Our target is the EIIB domain of the lactose-specific PTS component EIICB from Lacticaseibacillus casei: EVDVLVLCAGGGTSGILANALNKLSKERGLKLSAAARAYGQDMDLIKDMNMVILAPQMESMKGNLKKITDKYGVKLVTTTGRQYIELTNNGDMALDFVESNL

Our starting binder is an antibody Fv: VH: EVQLLESGGGLVQPGGSLRLSCAASGFTFSNHPISWVRQAPGKGLEWVSSINPNGNLIYYADSVKGRFTISRDNSKNTLYLQMNSLRAEDTAVYYCARIAISPSEDEKNSDVWGQGTTVTVSS VL: QAVLTQPASLSASPGASASLTCTLRSGLSISGYYVYWYQQKPGSPPQYLLRYLSDSNKQQGSGVPSRFSGSKDASANAGILLISGLQSEDEADYYCMIRPLLTMVFGGGTKLTVL

A model of the two together, with the target as the first chain:
């Protein structure tokens, strides 16, 4: 199973992105699961993930997160503000983004 | 320029083992998922196994699970397939392939297939 | 679980068009999948032709003539490879493929004969 974590500053958009991925995963019969967390919330989840998508507001935490994700072999993917908005508004684009970064 | 080259094929008896290699050149091997695909004589293409760039996502076709192991050494730009408990139905040409997966990036937008290496499992 | 079905053979005349179908079975919708197409001639590895998700998201393989094109028929739950202006060198086996995450599902292949 591909496990994806969306990390954000605390807004609700990471939940929207995770829910879109989960909905499409179910519709297409994929073995993919997504969760959303605010930075600092339940960060032990990172070690169990295949990918962490970092919301653009969290750019300053990239360096610290990269050390953690590299340690556990987890892919860290950053997003721009425009890109992130597009992903939350278009589940097909969100899934394509995940698949192309695996 | 961009190449994948398989090796290690040969004739083995049922129950035997064989290790295939796939040498990559002309691209950043460590950035790409790579797959093994086989084709039995006179038959179609059959996916065998895939591995992602950092090696933590590995998939096998049901027909080879428990018998085949895919791995990669990014420092040597090489993909491997360890095949154990070989059966007559494993007889095929084995290709390694980099499948186009990104709509926007040129490096990720083209398939690369090797020429194949032949595995024959026969008494 | 996903299964792609292709007709085993198809014949068409030089200069005509051939429409090769690739039907997705097992209750999944083709609309969400890139459909990849490959050409294979005897003794050679498969050659990538194109992939198609939608008219706004498709990609032609390098050096592949524009007379090769992809589409989908939503009512048939199928990807389609159209080859127009058929030439004798188009005689080959054609495979479709979808890629659920990093796995692959190939169709059984269609042998195209140009007569």
């Amino acid at each position: 199973e591909v496990d994806v974590l969306v990390l954000c500053a605390g807004g609700g958009t990471s939940g929207i992105l995770a829910n879109a991925l989960n909905k499409l995963s179910k519709e297409r019969g994929l073995k993919l699961s997504a969760a959303a967390r605010a930075y600092g919330q339940d960060m032990d989840l990172i070690k169990d993930m295949n990918m962490v998508i970092l919301a653009p507001q969290m750019e300053s935490m990239k360096g610290n997160l990269k050390k953690i994700t590299d340690k556990y072999g987890v892919k860290l993917v950053t997003t721009t503000g425009r890109q992130y908005i597009e992903l939350t508004n278009n589940g097909d684009m969100a899934l394509d983004f995940v698949e192309s970064n695996l | 320029e961009v190449q994948l080259l398989e090796s290690g094929g040969g004739l083995v008896q049922p129950g035997g083992s064989l290790r295939l290699s796939c040498a990559a050149s002309g691209f950043t091997f460590s950035n790409h998922p790579i797959s093994w695909v086989r084709q039995a004589p006179g038959k179609g293409l059959e996916w065998v196994s895939s591995i992602n760039p950092n090696g933590n996502l590995i998939y096998y076709a049901d027909s080879v699970k428990g018998r085949f192991t895919i791995s990669r050494d990014n420092s040597k730009n090489t993909l491997y397939l360890q095949m154990n408990s070989l059966r007559a139905e494993d007889t095929a040409v084995y290709y390694c392939a980099r499948i186009a997966i990104s709509p926007s990036e040129d490096e990720k937008n083209s398939d690369v297939w090797g020429q194949g290496t032949t595995v024959t499992v026969s008494s | 679980q996903a299964v792609l079905t292709q007709p085993a053979s198809l014949s068409a005349s030089p200069g005509a068009s051939a429409s090769l179908t690739c039907t997705l079975r097992s209750g999944l919708s083709i609309s969400g999948y890139y459909v990849y197409w490959y050409q294979q001639k005897p003794g050679s590895p498969p050659q990538y032709l194109l992939r198609y998700l939608s008219d706004s998201n498709k990609q032609q393989g390098s050096g592949v003539p524009s007379r090769f094109s992809g589409s989908k028929d939503a009512s048939a739950n199928a990807g389609i490879l159209l080859i127009s202006g058929l030439q004798s060198e188009d005689e080959a086996d054609y495979y479709c493929m979808i890629r659920p995450l990093l796995t692959m599902v190939f169709g059984g292949g269609t042998k195209l004969t140009v007569l």

Binder residues carry H: for the heavy chain or L: for the light, target residues have no prefix, and numbering is sequential along each chain. Every structure and every effect on binding here is computed, with nothing measured.

The site takes in the target's closing helix, with acidic D92, D96 and E99, and the terminal L102. Nearby are hydrophobic V2, L30 and L32, along with R28 and a loop at G73. At the start, CDR-H2 reaches G73 and L102, CDR-H3 rests on S100, CDR-L1 meets R28 and D96, and CDR-L3 lies against L30, E99 and L102. Each mutant is made from the best design so far, which we call the reference, and compared with it.

We begin with N to D at position H:54, L to V at position H:57 and I to L at position H:101. This mutant comes out far behind in the prediction. In the reference, H:N54 hydrogen-bonds to the G73 backbone, H:L57 lies against V2, N50 and L102, and H:I101 rests on S100. The mutant has no reliable pose to compare. Aspartate cannot donate a hydrogen bond as asparagine can, and valine has less reach than leucine, but any of the mutations could be responsible.

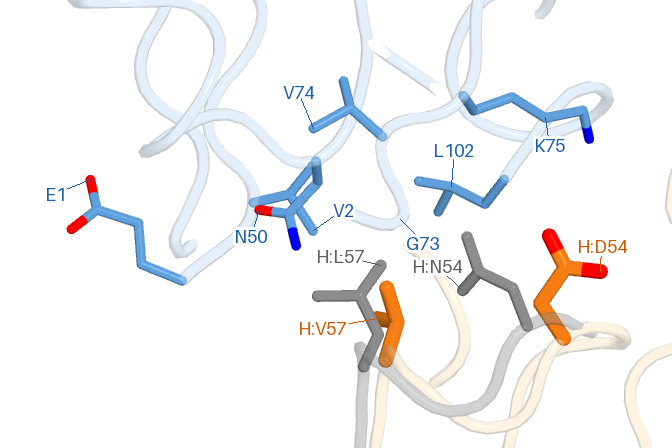
L to V at position H:57 and N to D at position H:54, with old side chains gray, new ones orange, and target residues including V2, N50, G73 and L102 blue. The close-ups each come from a single predicted structure, whose polar contacts are dashed; the description keeps to bonds found in a majority of the models.

Now take N to L at position H:52 with L to F at position L:101. The prediction puts this pair far behind. H:N52 has a hydrogen bond to the L102 backbone, which a leucine side chain cannot make, and L:L101 fits against L30 and E99, where a rigid ring may be awkward. With the mutant's placement uncertain, both explanations remain guesses.

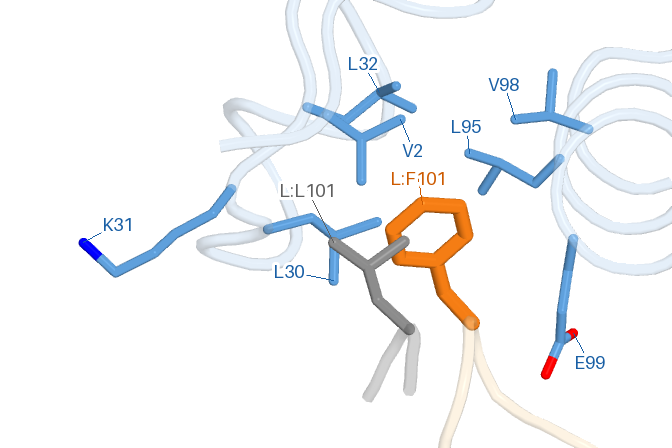
L to F at position L:101, shown with V2, L30, L32 and E99.

Next come S to G at position H:102, P to A at position H:103 and G to A at position L:32. The predicted result is about level, so we keep the reference. Both heavy-chain positions only graze the helix before and after, and L:32 bonds to R28 through its backbone, which alanine does too. Elsewhere, L:R99 gains a salt bridge to E99 while H:L57 slips off L102.

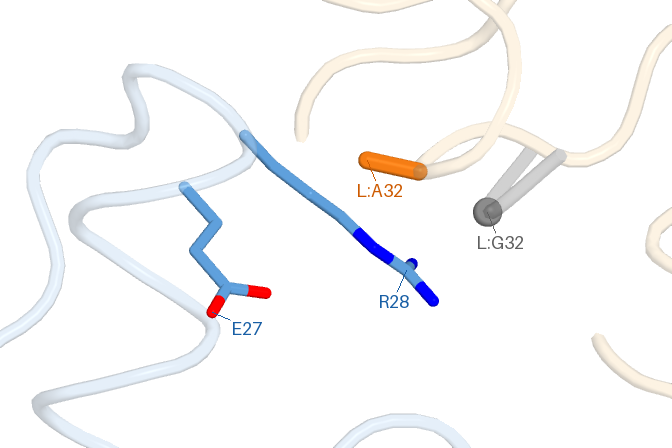
G to A at position L:32, beside E27 and R28.

With K to L at position H:108, Y to R at position L:34 and P to Y at position L:100, the mutant comes out slightly behind in the prediction. L:34 trades a hydrogen bond and packing against D96 for a salt bridge, L:Y100 settles on L30, and H:108 has no steady contact either way. However, H:N52 and H:N56 lose their bonds to the target backbone and H:L57 leaves L102, which may outweigh the light chain's gains.

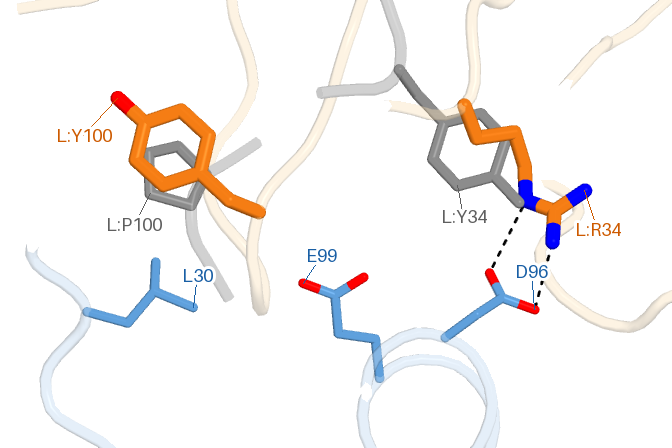
Y to R at position L:34 and P to Y at position L:100, with L30, D96 and E99.

What about N to Q at position H:56 with K to N at position H:108? The prediction is roughly a tie. The longer glutamine gives up the hydrogen bond to the G73 backbone, and H:108 still finds no lasting partner. L:Y34 loses its bond to D96, but L:R99 forms salt bridges with D96 and E99, perhaps making up the difference.

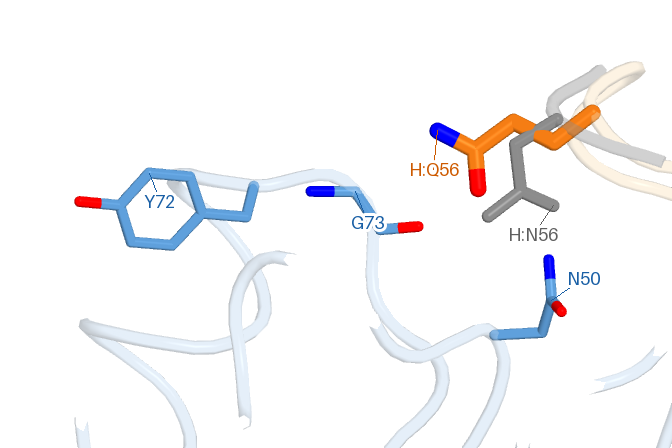
N to Q at position H:56, near N50, Y72 and G73.

We then combine P to A at position H:103, G to A at position L:32 and Y to R at position L:34. Again the mutant runs about level in the prediction. The alanines leave their local contacts as they were. L:R34 pairs with D96 but also sits near the positive R28, so attraction and repulsion may partly cancel. Our reference is still the starting design.

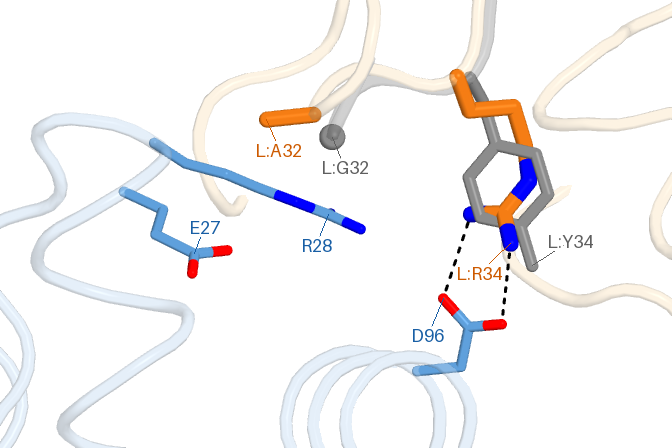
Y to R at position L:34 and G to A at position L:32, with E27, R28 and D96, the old binder overlaid on the new pose.

Consider P to H at position H:33 with G to S at position L:32. This one comes out ahead in the prediction, and both mutations enter the reference. The contacts do not readily explain why. H:33 has no steady target contact as either residue, and serine keeps the backbone bond to R28 that glycine makes. L:L53 gains packing on D92, while L:L101 leaves L30 and L:L102 leaves the target's L102.

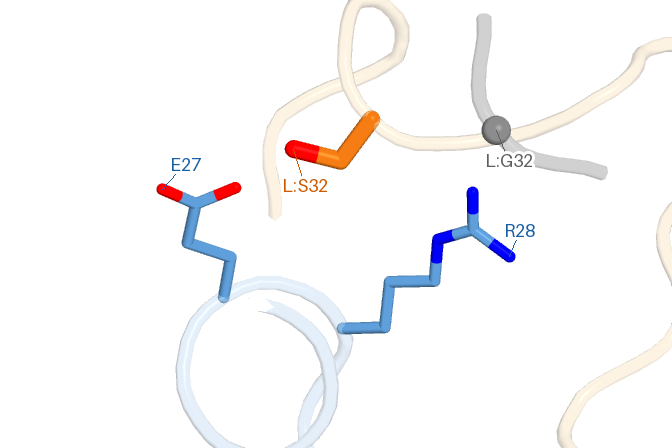
G to S at position L:32, beside E27 and R28.

The next mutant has N to S at position H:52, S to G at position L:32 and Y to F at position L:33. It falls behind in the prediction. The shorter H:S52 loses both the hydrogen bond and the packing at L102. Phenylalanine lacks the hydroxyl that L:Y33 offers the R28 backbone, and the L:32 bond to R28 goes too. Loosening both patches together is a plausible cause.

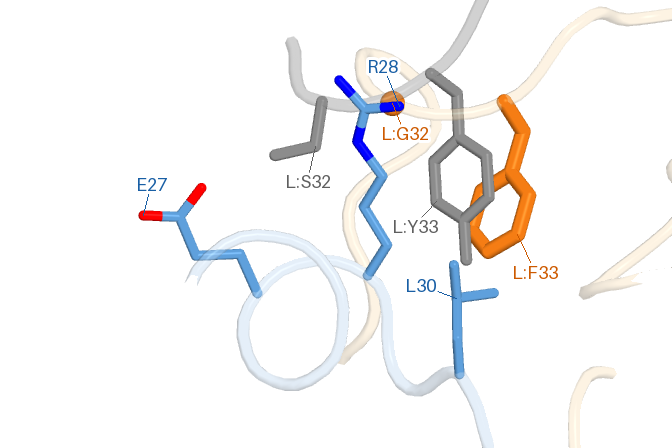
Y to F at position L:33 and S to G at position L:32, with E27, R28 and L30.

Pairing L to Q at position L:28 with L to K at position L:101 leaves the design far behind in the prediction. In the reference, L:L28 leans on R28, and L:L101 on V2 and E99. With both leucines made polar, the binder cannot be placed with confidence. Lysine might seem a natural partner for E99, but the result suggests that nonpolar packing matters at one or both positions.

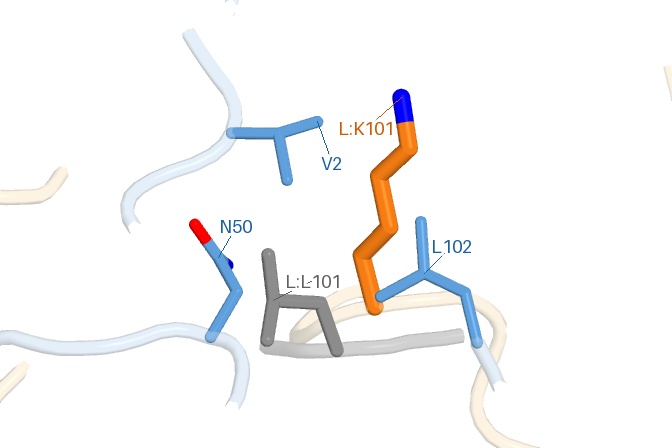
L to K at position L:101, with V2, N50 and L102, the old binder overlaid on the new pose.

Now we have I to V at position H:101, S to A at position L:32 and Y to R at position L:34. This mutant probably comes out behind, though the prediction leaves some doubt. Valine keeps the packing on E99 and S100, and alanine keeps the R28 bond while touching E27. L:R34 again bridges to D96 with R28 close by, and H:N52 and H:P53 lose their packing on L102. Either the like charge or the lost packing could cost something.

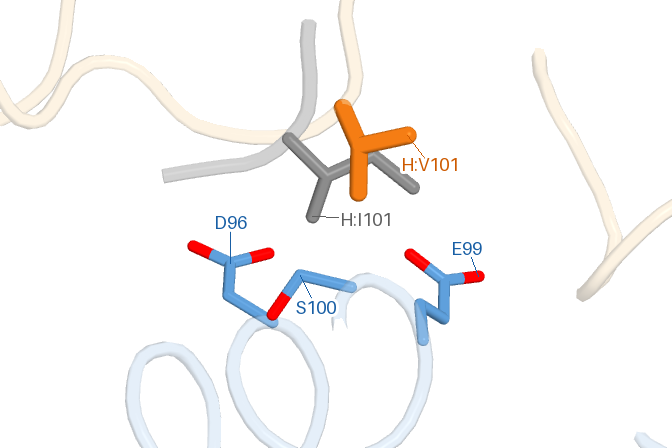
I to V at position H:101, with D96, E99 and S100.

Take N to S at position H:56 and L to T at position H:57. In the prediction, the pair trails the reference. Asparagine's bond to the G73 backbone and leucine's packing on V2 and L102 both disappear, and neither replacement finds a steady contact. These side chains seem too short for the job, and new contacts from H:H33 and L:S32 apparently do not compensate.

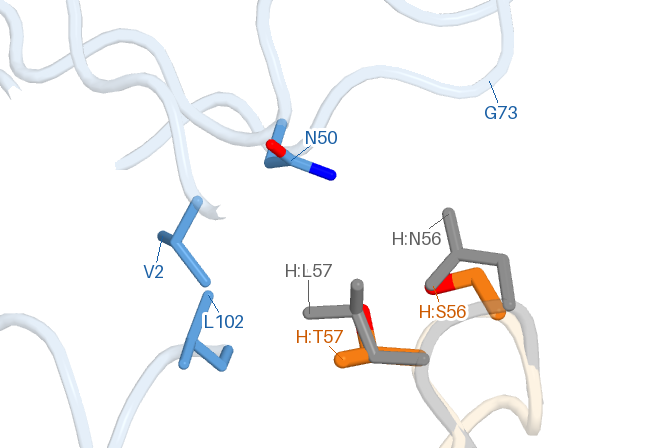
L to T at position H:57 and N to S at position H:56, with V2, N50, G73 and L102.

Next are S to P at position H:102, R to D at position L:99 and P to L at position L:100. Together they come out ahead in the prediction, and we carry all three forward. H:P102 packs against D96 and L:L100 against L30, where their predecessors only brush the surface. Next door, L:L101 adds L30 and L32, and the L:L102 backbone bonds to E99. Fuller coverage of the hydrophobic patch is a reasonable explanation. L:D99, however, puts a negative charge near E99, and we cannot tell whether it helps or is merely tolerated.

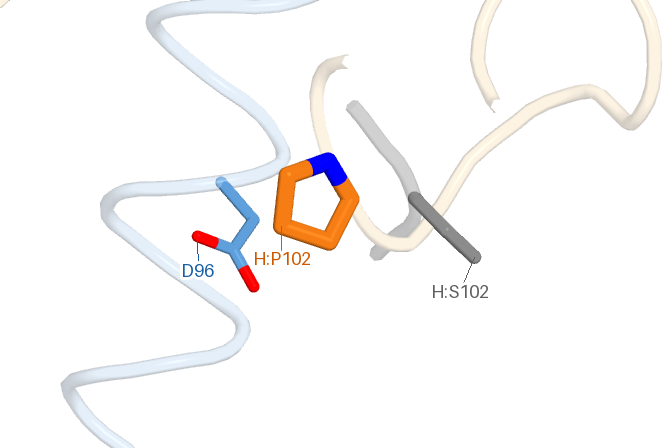
S to P at position H:102, beside D96.

From here we try H to P at position H:33 with S to A at position L:32. The mutant lands far behind in the prediction. In the current reference, H:H33 hydrogen-bonds to the E99 backbone and lies against L102, and proline does neither. L:A32 keeps its backbone bond to R28, so suspicion falls mainly on losing the histidine, although the light chain also sheds packing elsewhere.

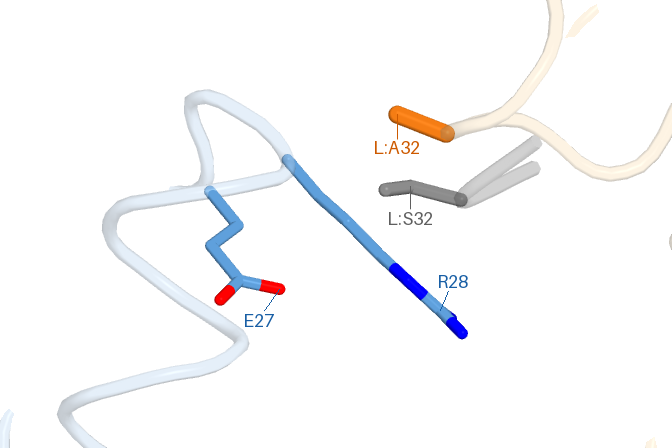
S to A at position L:32, beside E27 and R28.

Another mutant combines H to P at position H:33, I to L at position H:101 and L to Y at position L:53. It too is predicted to come out far behind. The histidine's contacts vanish, H:L101 keeps E99 but loses S100, and L:Y53 swaps packing on D92 for a hydrogen bond. H:N52 and H:N56 also lose their bonds to the target backbone. Two large setbacks now share the return to proline, which strengthens the case for histidine without isolating it.

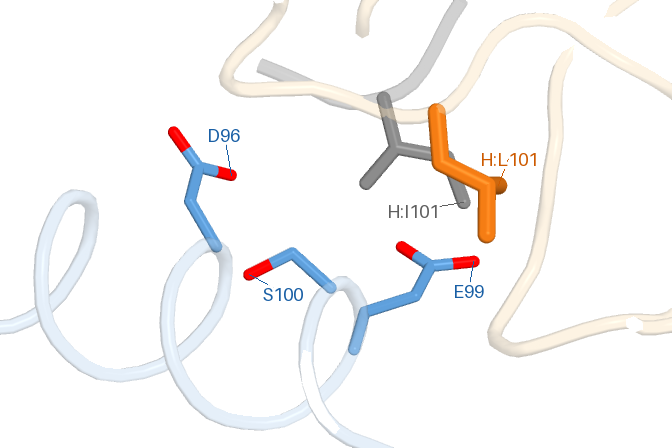
I to L at position H:101, with D96, E99 and S100.

What happens with P to R at position H:103 and L to K at position L:101? The design drops far behind in the prediction. H:P103 rests on D96 in the reference, and L:L101 is nestled among V2, L30, L32 and E99. The mutant yields no trustworthy pose, but burying a charge among those hydrophobic side chains would be expected to be costly.

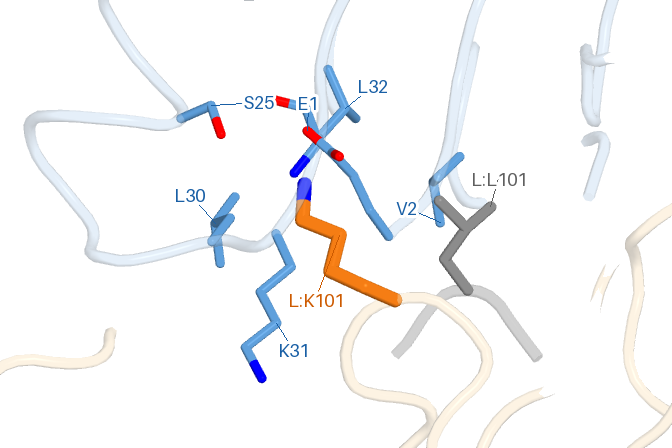
L to K at position L:101, with V2, L30, K31 and L32, the old binder overlaid on the new pose.

We turn to Y to E at position L:34 with L to R at position L:101. The prediction places this mutant far behind as well. Glutamate would put a negative charge where tyrosine bonds to and packs against D96, and arginine would bring a charge to leucine's hydrophobic patch. Both are inferences from the reference, since the mutant's position on the target is unresolved.

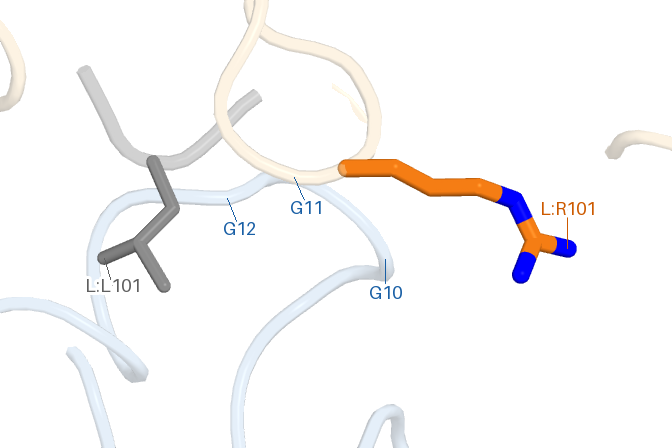
L to R at position L:101, with G10, G11 and G12, the old binder overlaid on the new pose.

Then there is P to L at position H:53 with N to D at position H:109. This pair moves ahead in the prediction and becomes the reference. Where proline only skims L102, leucine reaches both N101 and L102. H:109 has no steady target contact before or after. The added packing is the visible explanation, though an indirect effect of aspartate on CDR-H3 remains possible.

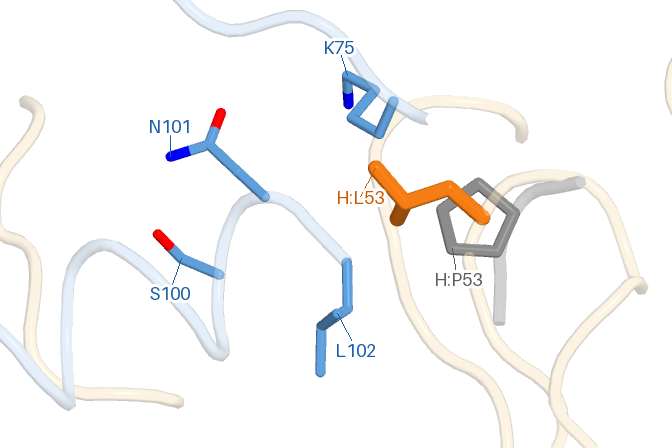
P to L at position H:53, with K75, S100, N101 and L102.

Now consider K to L at position H:108, L to Y at position L:28 and L to W at position L:101. The mutant comes out far behind in the prediction. In this reference, H:K108 hydrogen-bonds to the S100 backbone, which a leucine side chain cannot do, while L:L28 makes only glancing contact. Tryptophan may be too bulky for the space L:L101 fills among V2, L30 and L32, but there is no dependable pose to check.

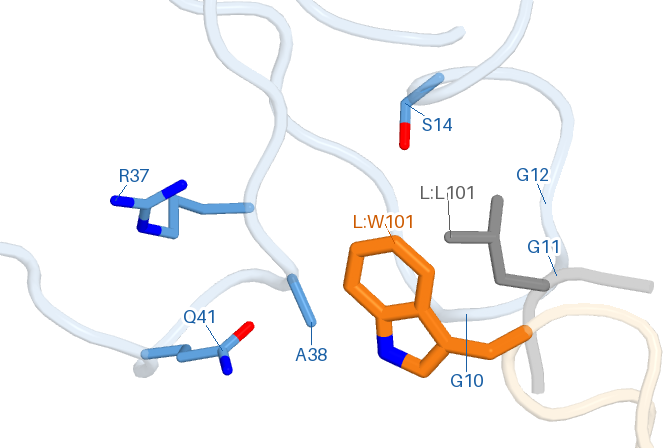
L to W at position L:101, with G10, G11, G12, R37 and Q41, the old binder overlaid on the new pose.

That leaves our overall best design: VH: EVQLLESGGGLVQPGGSLRLSCAASGFTFSNHHISWVRQAPGKGLEWVSSINLNGNLIYYADSVKGRFTISRDNSKNTLYLQMNSLRAEDTAVYYCARIAIPPSEDEKDSDVWGQGTTVTVSS VL: QAVLTQPASLSASPGASASLTCTLRSGLSISSYYVYWYQQKPGSPPQYLLRYLSDSNKQQGSGVPSRFSGSKDASANAGILLISGLQSEDEADYYCMIDLLLTMVFGGGTKLTVL

It comes out far ahead of the start in the prediction, with a confidently modelled interface. Its heavy chain keeps P to H at position H:33, P to L at position H:53, S to P at position H:102 and N to D at position H:109. Its light chain keeps G to S at position L:32, R to D at position L:99 and P to L at position L:100.

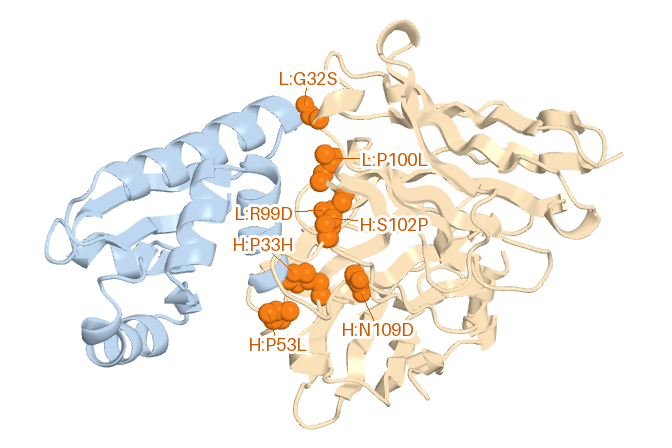
The whole final complex, with the target pale blue, the binder pale orange and side chains that differ from the start as orange spheres.

So what does this target want? The mutations always come in groups, so each positional preference is an inference. Most consistently, the predictions favor leucine at L:101, seated among V2, L30 and L32, and the best design adds a leucine beside it at L:100. Around the target's terminus they favor histidine at H:33 and asparagine at H:52, which can both hydrogen-bond to backbone and pack, supported by leucines at H:53 and H:57. H:N56 reaches the G73 backbone, though glutamine seems tolerated there.

Along the acidic helix, the favored design relies on packing and neutral hydrogen bonds, with H:I101 against E99 and both H:P102 and L:Y34 against D96. R28 is held by L:Y33 and the backbone of L:32. Arginine at L:34 offers a salt bridge, yet no mutant carrying it comes out ahead. The predictions argue against shortening H:56 and H:57 together, against stripping hydrogen bonds from H:52 and L:33, and above all against returning proline to H:33 or putting a charged or aromatic side chain at L:101.